Client: The target is an oxidoreductase C-terminal domain-containing protein from Actinomycetes.

Target sequence: MPWFWSDQFDLKLQIAGLWTGHDYYVVRGVPERESFSVLYYRDDDLMAVASVNAPSDYMVVRKALTQESTIRAEDARDVSVSLRELIRPLPGNVRRRRRRP

Starting minibinder: QSAEDYLYIAEAQHSGLSVQIFVLRKSGKNRRRVERALDRMLDFAREQVRRGNDDVEELARRFGEYEREIRRLAKEAGVRVIFIIDLSLYQ

Predicted complex (target, then binder):
């Protein structure tokens, strides 16, 4: 289905995942400077991101969503840490990753 | 100053229709008029879900009309609005 955009010529909006059904979100970044991401969660499972002028966040979340990984909501607010450094295996279904001998 | 002081997200999520609107709050006057217009758009969305309206072309046209009105009001108020509308997430 089509997305509708308005007055977005000077903003880079990138969306990964499906945000429908979330029960809370976390804002990371500086909305005042029009550079931020909204990370969406359901039952502490990361579901989606909407990033405005924050392509690094978008790419990290997109990758996490495809790799059975997540980013803890409590950690995501801290912009002093790269979102890439915050990727973790999904809680509750963690099996130790097998290391190849 | 928290990030929430500069961002308002309006949401409507019902079966068959999902709407999310970002409002970037810069220094501005009369933002309550913008917020009331956003509420009217969300009420319209909820009504269409309740009615089971699945005419996507009509819905897109109607949401476009709301978008143009809200954009005009937001420009006057010094507020930027980002519309994210997805009509198919529950189908």

Consultant: All structures here, and all effects on binding, are computed rather than measured.

Client: The first mutant is S15P, in a binder loop whose contacts are unknown because the starting design has no reliable placement. Does it raise, lower or preserve binding?

Consultant: It raises predicted binding, and this mutant becomes the parent, the design that replacements build on. P15 makes no lasting contact with the target, so proline may help indirectly by stiffening the loop.

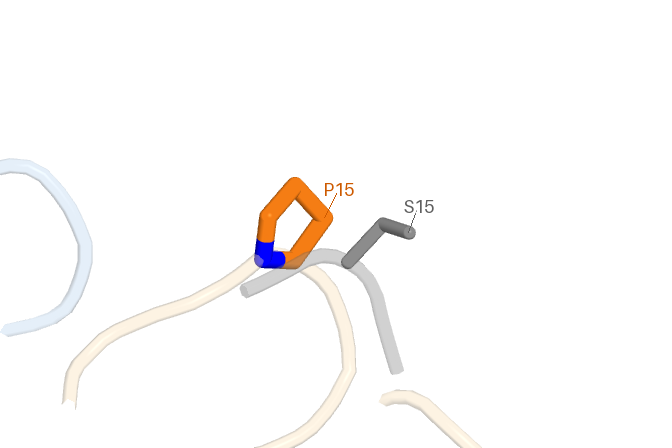
S15P, with the old side chain gray and the new one orange; target residues, otherwise blue, are too distant to appear. These views use one predicted model apiece and draw its polar contacts as dashes; the text counts only contacts that most of the models share.

Client: Binder L24, on strand 2, rests against target E34 and F36, while F83, on strand 3, grazes target F4 and W5. Do L24F and F83Y do anything to binding at all?

Consultant: Yes, they are predicted to weaken it, so the parent stays. The mutant cannot be placed reliably. Phenylalanine may be too bulky at 24, but either replacement could be responsible.

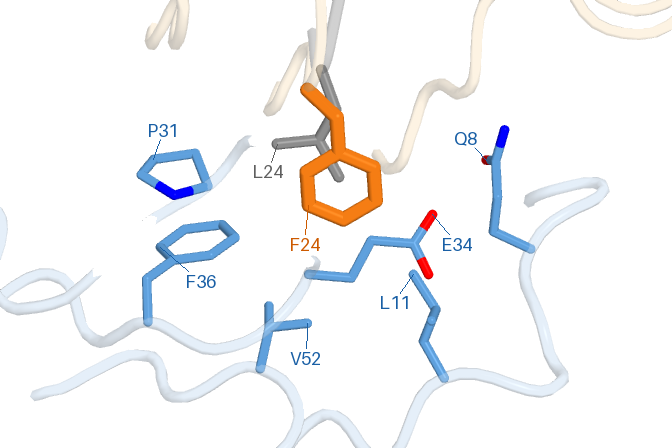
L24F with target Q8, L11, P31, E34, F36 and V52.

Client: Binder Y6, on helix 1, lies against target E32, and V49, on helix 2, has no stable target contact. Is the binder worse than the parent after Y6H and V49A?

Consultant: No, it is predicted to bind about the same, and neither is kept. H6 still meets target E32, suggesting either ring can serve, though binder S18 loses its hydrogen bond to target W19.

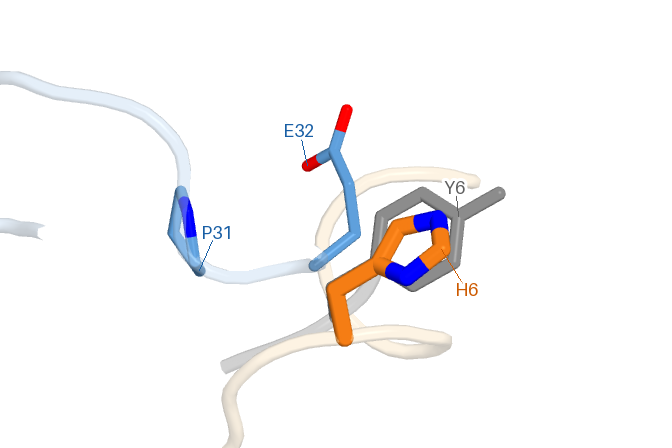
Y6H with target P31 and E32.

Client: What does Y6H, again beside target E32, do to affinity when paired with L38I, at a helix 2 position with no regular target contact?

Consultant: It raises predicted affinity greatly, giving a new parent. H6 keeps its contact and I38 makes none. Binder S18 again loses its bond to target W19, but binder Q13 now lies against target H22 and hydrogen-bonds to its backbone. Since Y6H with V49A is neutral, I38 may be adjusting the fold, though it is not tested alone.

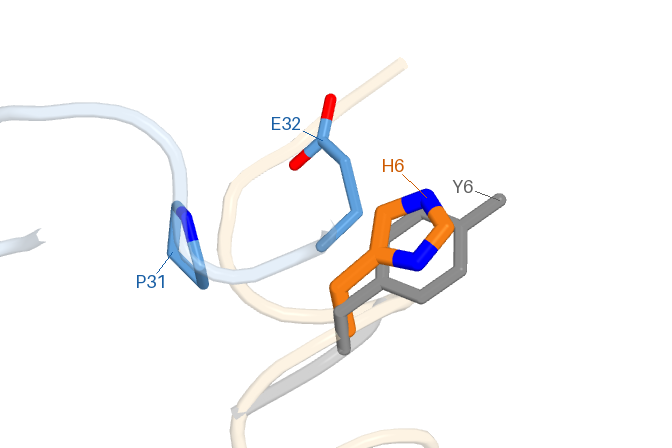
Y6H beside target P31 and E32.

Client: Binder R80, on strand 3, forms salt bridges with target D10 and E34 and leans on target L11. Binder L24 touches target E34 and F36. Do L24V and R80Y weaken binding?

Consultant: Yes, in the prediction they do, and both are dropped. V24 meets target P31 instead. Y80 touches target Q8, L11 and E34 and hydrogen-bonds to the P31 backbone, but cannot form salt bridges. Binder Q13 also leaves target G21 and H22. New contacts elsewhere, including a salt bridge from binder E4 to target R77, apparently fail to compensate.

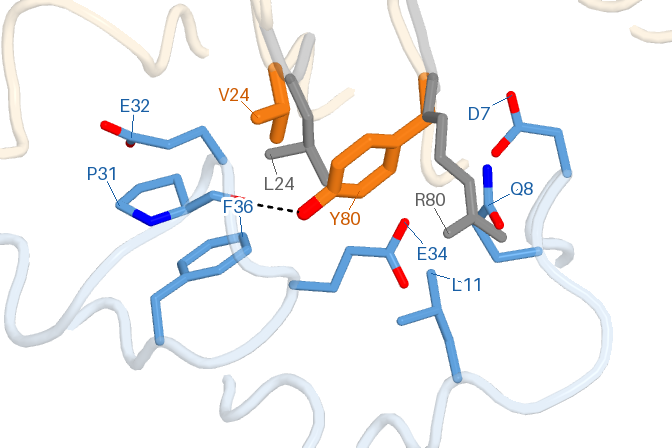
R80Y and L24V with target Q8, L11, P31, E34 and F36.

Client: Binder E67, on helix 3, hydrogen-bonds to target W5, and binder loop residue L87 brushes target W3. Tell me whether E67Y with L87F raises, lowers or preserves binding.

Consultant: The pair lowers predicted binding and is left behind. Y67 only skims target W5 and D7, and F87 skims target M1. The lost hydrogen bond may matter, even though binder F83 gains a backbone bond with target W5.

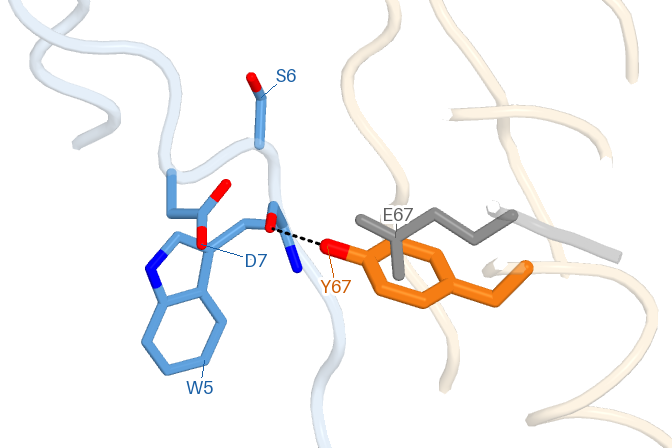
E67Y with target W5, S6 and D7.

Client: Back to binder R80 and its salt bridges with target D10 and E34: does R80F alone affect binding?

Consultant: Yes, it weakens predicted binding sharply, so arginine stays. F80 retains only the contact with target L11, and binder Q13 loses contacts with target H22. A hydrophobic ring seems a poor substitute for positive charge beside two acidic side chains.

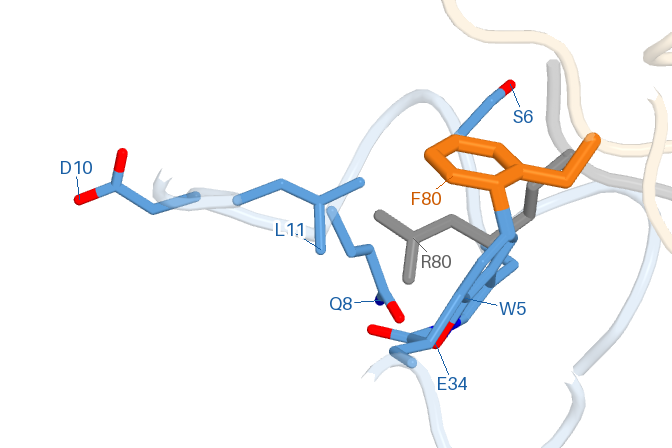
R80F with target Q8, D10, L11 and E34.

Client: Binder H6 sits against target E32, and D86, on strand 3, against target T20. Do H6Y and D86S make a worse binder than the parent?

Consultant: Yes, it is expected to bind worse and is set aside. Y6 keeps the contact, while S86 leaves target T20 and just grazes W19. That hints at D86S, but the two effects are not separated.

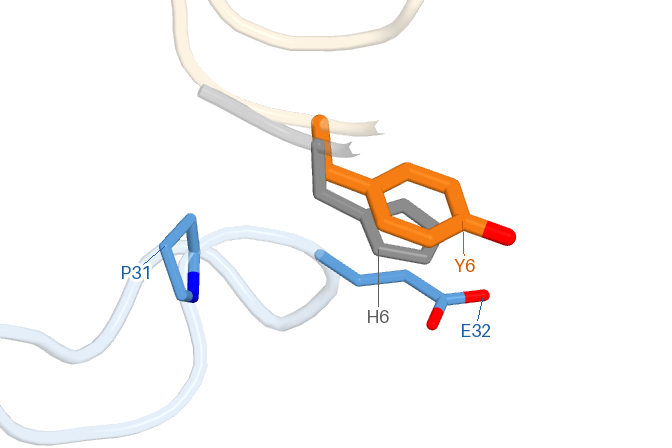
H6Y with target P31 and E32.

Client: Binder I9, on strand 1, nestles against target Y25 and V38. A60, on helix 3, has no consistent target contact. What do I9V and A60K do to affinity?

Consultant: They lower computed affinity, so the parent stands. V9 reaches only target Y25, while K60 picks up target W3. The smaller valine may fill its hydrophobic patch less well, though lysine could also contribute.

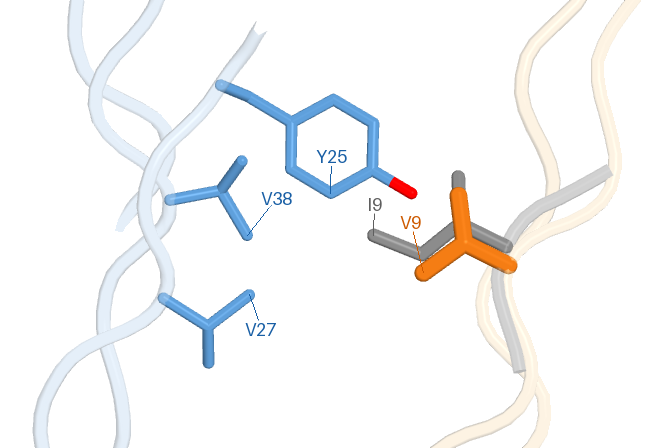
I9V with target Y25, V27 and V38.

Client: Does H6F, changing the binder ring that rests on target E32, weaken binding?

Consultant: No, predicted binding looks unaffected, and the parent keeps histidine. F6 covers target P31 and E32, while binder A3 loses target V27. Histidine's polar atoms appear unnecessary here.

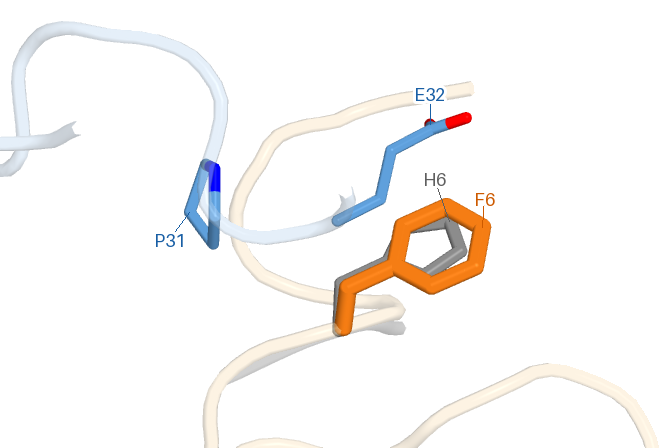
H6F with target P31 and E32.

Client: On binder strand 3, V81 lightly touches target D7, and I85 does the same with target W3 and W5. Do V81L and I85S raise, lower or preserve binding?

Consultant: They lower modelled binding and are not kept. L81 remains marginal, binder S85, V19, M41 and F63 gather around target F4, and binder L24 loses target E34. Swapping isoleucine for a small polar residue may open a gap in the binder's own packing, although that effect is not isolated.

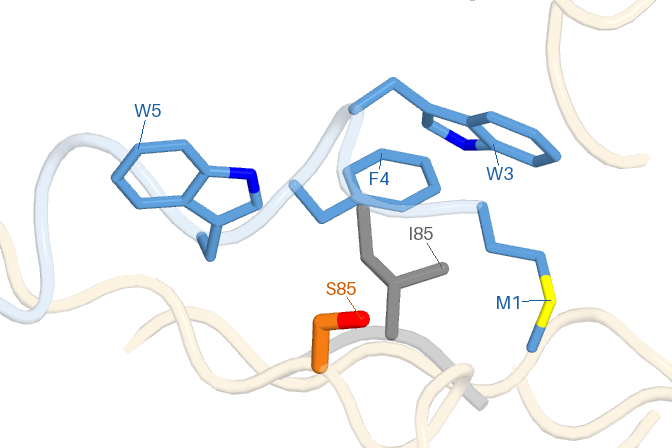
I85S with target M1, W3, F4 and W5.

Client: Binder S18, on strand 2, contacts target W19 and T20, while V81 just reaches target D7. Do S18Q and V81Y change binding at all?

Consultant: Yes, predicted binding is much weaker, and both are discarded. Q18 keeps only target W19, Y81 presses on target D7, and binder Q13 no longer rests against target H22. The larger side chains may disturb the fit, despite new contacts between binder F83 and target W5.

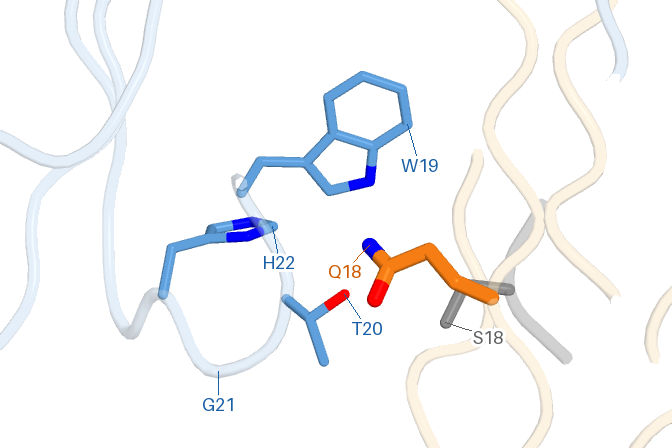
S18Q with target W19, T20, G21 and H22.

Client: Binder D86 touches target T20. Is the binder worse than the parent after D86L alone?

Consultant: Yes, it is predicted to bind far worse, so aspartate remains. L86 finds target F4, I15 and W19, but the binder shifts, its Q13 loses contacts with target H22, and its E67 approaches the like-charged target D7. Leucine may gain hydrophobic contact at the expense of the overall alignment.

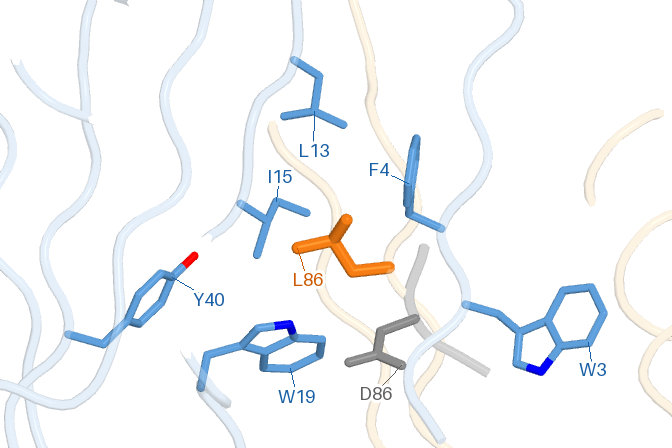
D86L, with the old binder laid onto the new pose, near target F4, I15 and W19.

Client: Binder L7, on strand 1, fits against target V27, P31 and F36. F22, on strand 2, covers target F36, V38, A50 and V52. What do L7W and F22A do to affinity?

Consultant: They lower predicted affinity severely, leaving the parent in place. No dependable bound arrangement emerges. Alanine probably leaves a hydrophobic patch uncovered and tryptophan may crowd its site, but their shares are unknown.

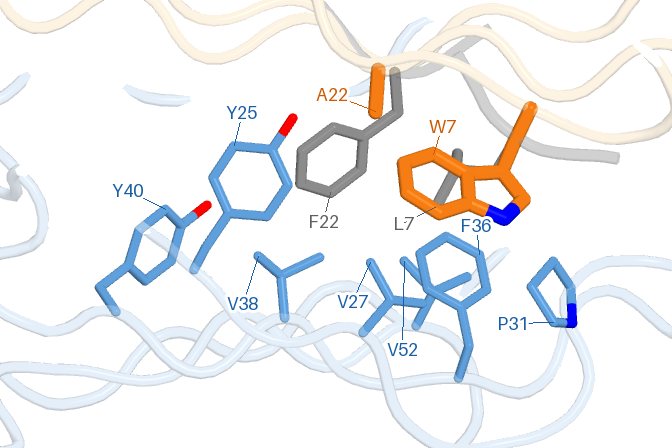
L7W and F22A, laid onto the parent's pose, with target V27, P31, F36, V38 and V52.

Client: Binder Q1, at the chain's start, has no settled contact, and I85 skims target W3 and W5. Do Q1Y and I85M weaken binding?

Consultant: Yes, they are predicted to, and neither carries forward. Y1 hydrogen-bonds to target E32, and M85 makes a backbone bond with target W3 and leans on W5. However, binder Q13 loses its bonds to target G21 and H22, which may outweigh the gains.

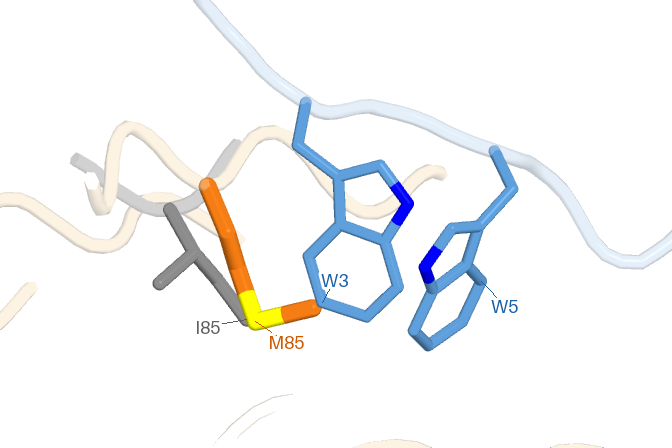
I85M with target W3 and W5.

Client: Binder R80 engages target D10, L11 and E34, and its neighbour V81 grazes target D7. Say whether R80K with V81L raises, lowers or preserves binding.

Consultant: It lowers predicted binding greatly, so the parent is unchanged. K80 keeps the salt bridge with target E34 but loses D10 and L11. L81 brushes target S6 and D7, and binder Q13 loses contacts with target H22. Positive charge alone seems insufficient without suitable placement.

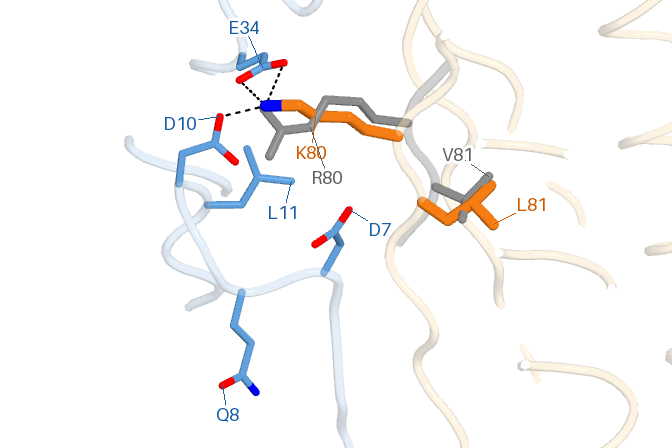
R80K and V81L with target D7, Q8, D10, L11 and E34.

Client: Binder loop residue V79 has no persistent target contact, while R80 bridges target D10 and E34. Does V79F with R80K do anything to binding?

Consultant: Yes, it strengthens predicted binding, and this mutant becomes the parent. Here K80 holds both salt bridges and touches target L11, so lysine itself is tolerated. F79 has no lasting target contact, and the contacts do not explain the gain. Perhaps the neighbouring residue influences where lysine points.

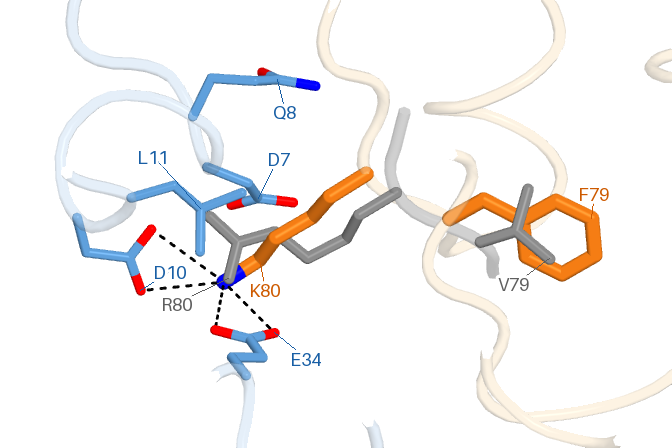
R80K and V79F with target D7, Q8, D10, L11 and E34.

Client: Binder Q20, on strand 2, lies against target W19 and Y40 and hydrogen-bonds to the latter. Is the binder worse than the parent after Q20M?

Consultant: Yes, it is predicted to bind worse, so glutamine stays. M20 touches both rings but lacks the hydrogen bond, and binder D86 loses target T20. The site seems to reward a polar amide as well as packing.

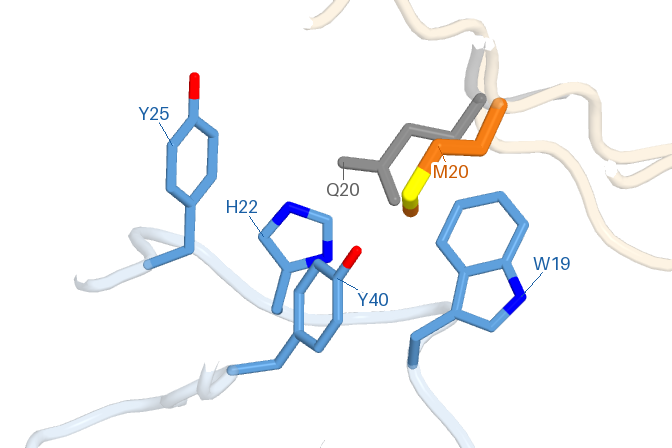
Q20M with target W19, H22, Y25 and Y40.

Client: Which design comes out best overall?

Consultant: The one carrying Y6H, S15P, L38I, V79F and R80K. It is predicted to bind far better than the start, with a confidently modelled interface.

Final sequence: QSAEDHLYIAEAQHPGLSVQIFVLRKSGKNRRRVERAIDRMLDFAREQVRRGNDDVEELARRFGEYEREIRRLAKEAGFKVIFIIDLSLYQ

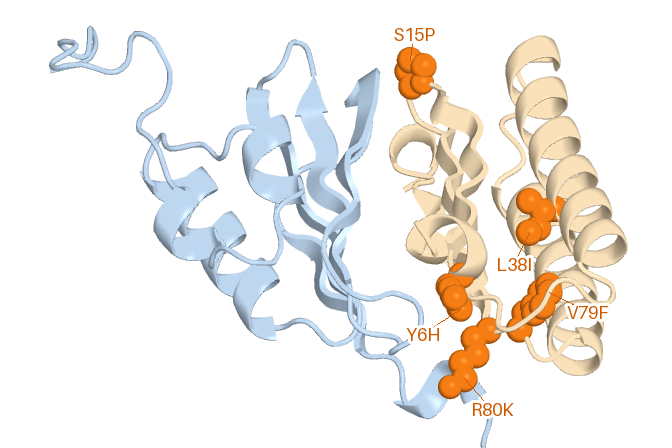
The whole final complex, with the target pale blue, the binder pale orange and side chains that differ from the start as orange spheres.

Client: What does this target want from a binder?

Consultant: The predictions favor hydrophobic side chains along the binder's strands. Binder F22 covers target F36, V38, A50 and V52. Binder L7, I9 and L24 extend that surface over target Y25, V27, P31 and F36, while binder I82 and I84 meet target L11, L13, I15 and W19.

Around them, the predictions favor well-placed polar groups: lysine or arginine at binder position 80 reaching both target D10 and E34, binder Q13 bonding to target G21 and H22, binder Q20 bonding to target Y40, and binder D86 beside target T20. Binder position 6 accepts histidine or phenylalanine. Residues off the interface deserve attention too, since binder P15, I38 and F79 each arrive with a predicted gain.

They disfavor uncharged rings at binder position 80, hydrophobic replacements at 20 or 86, and drastic size changes at 7 and 22 together. They also disfavor gaining contacts elsewhere while loosening the hold of binder Q13 on target H22.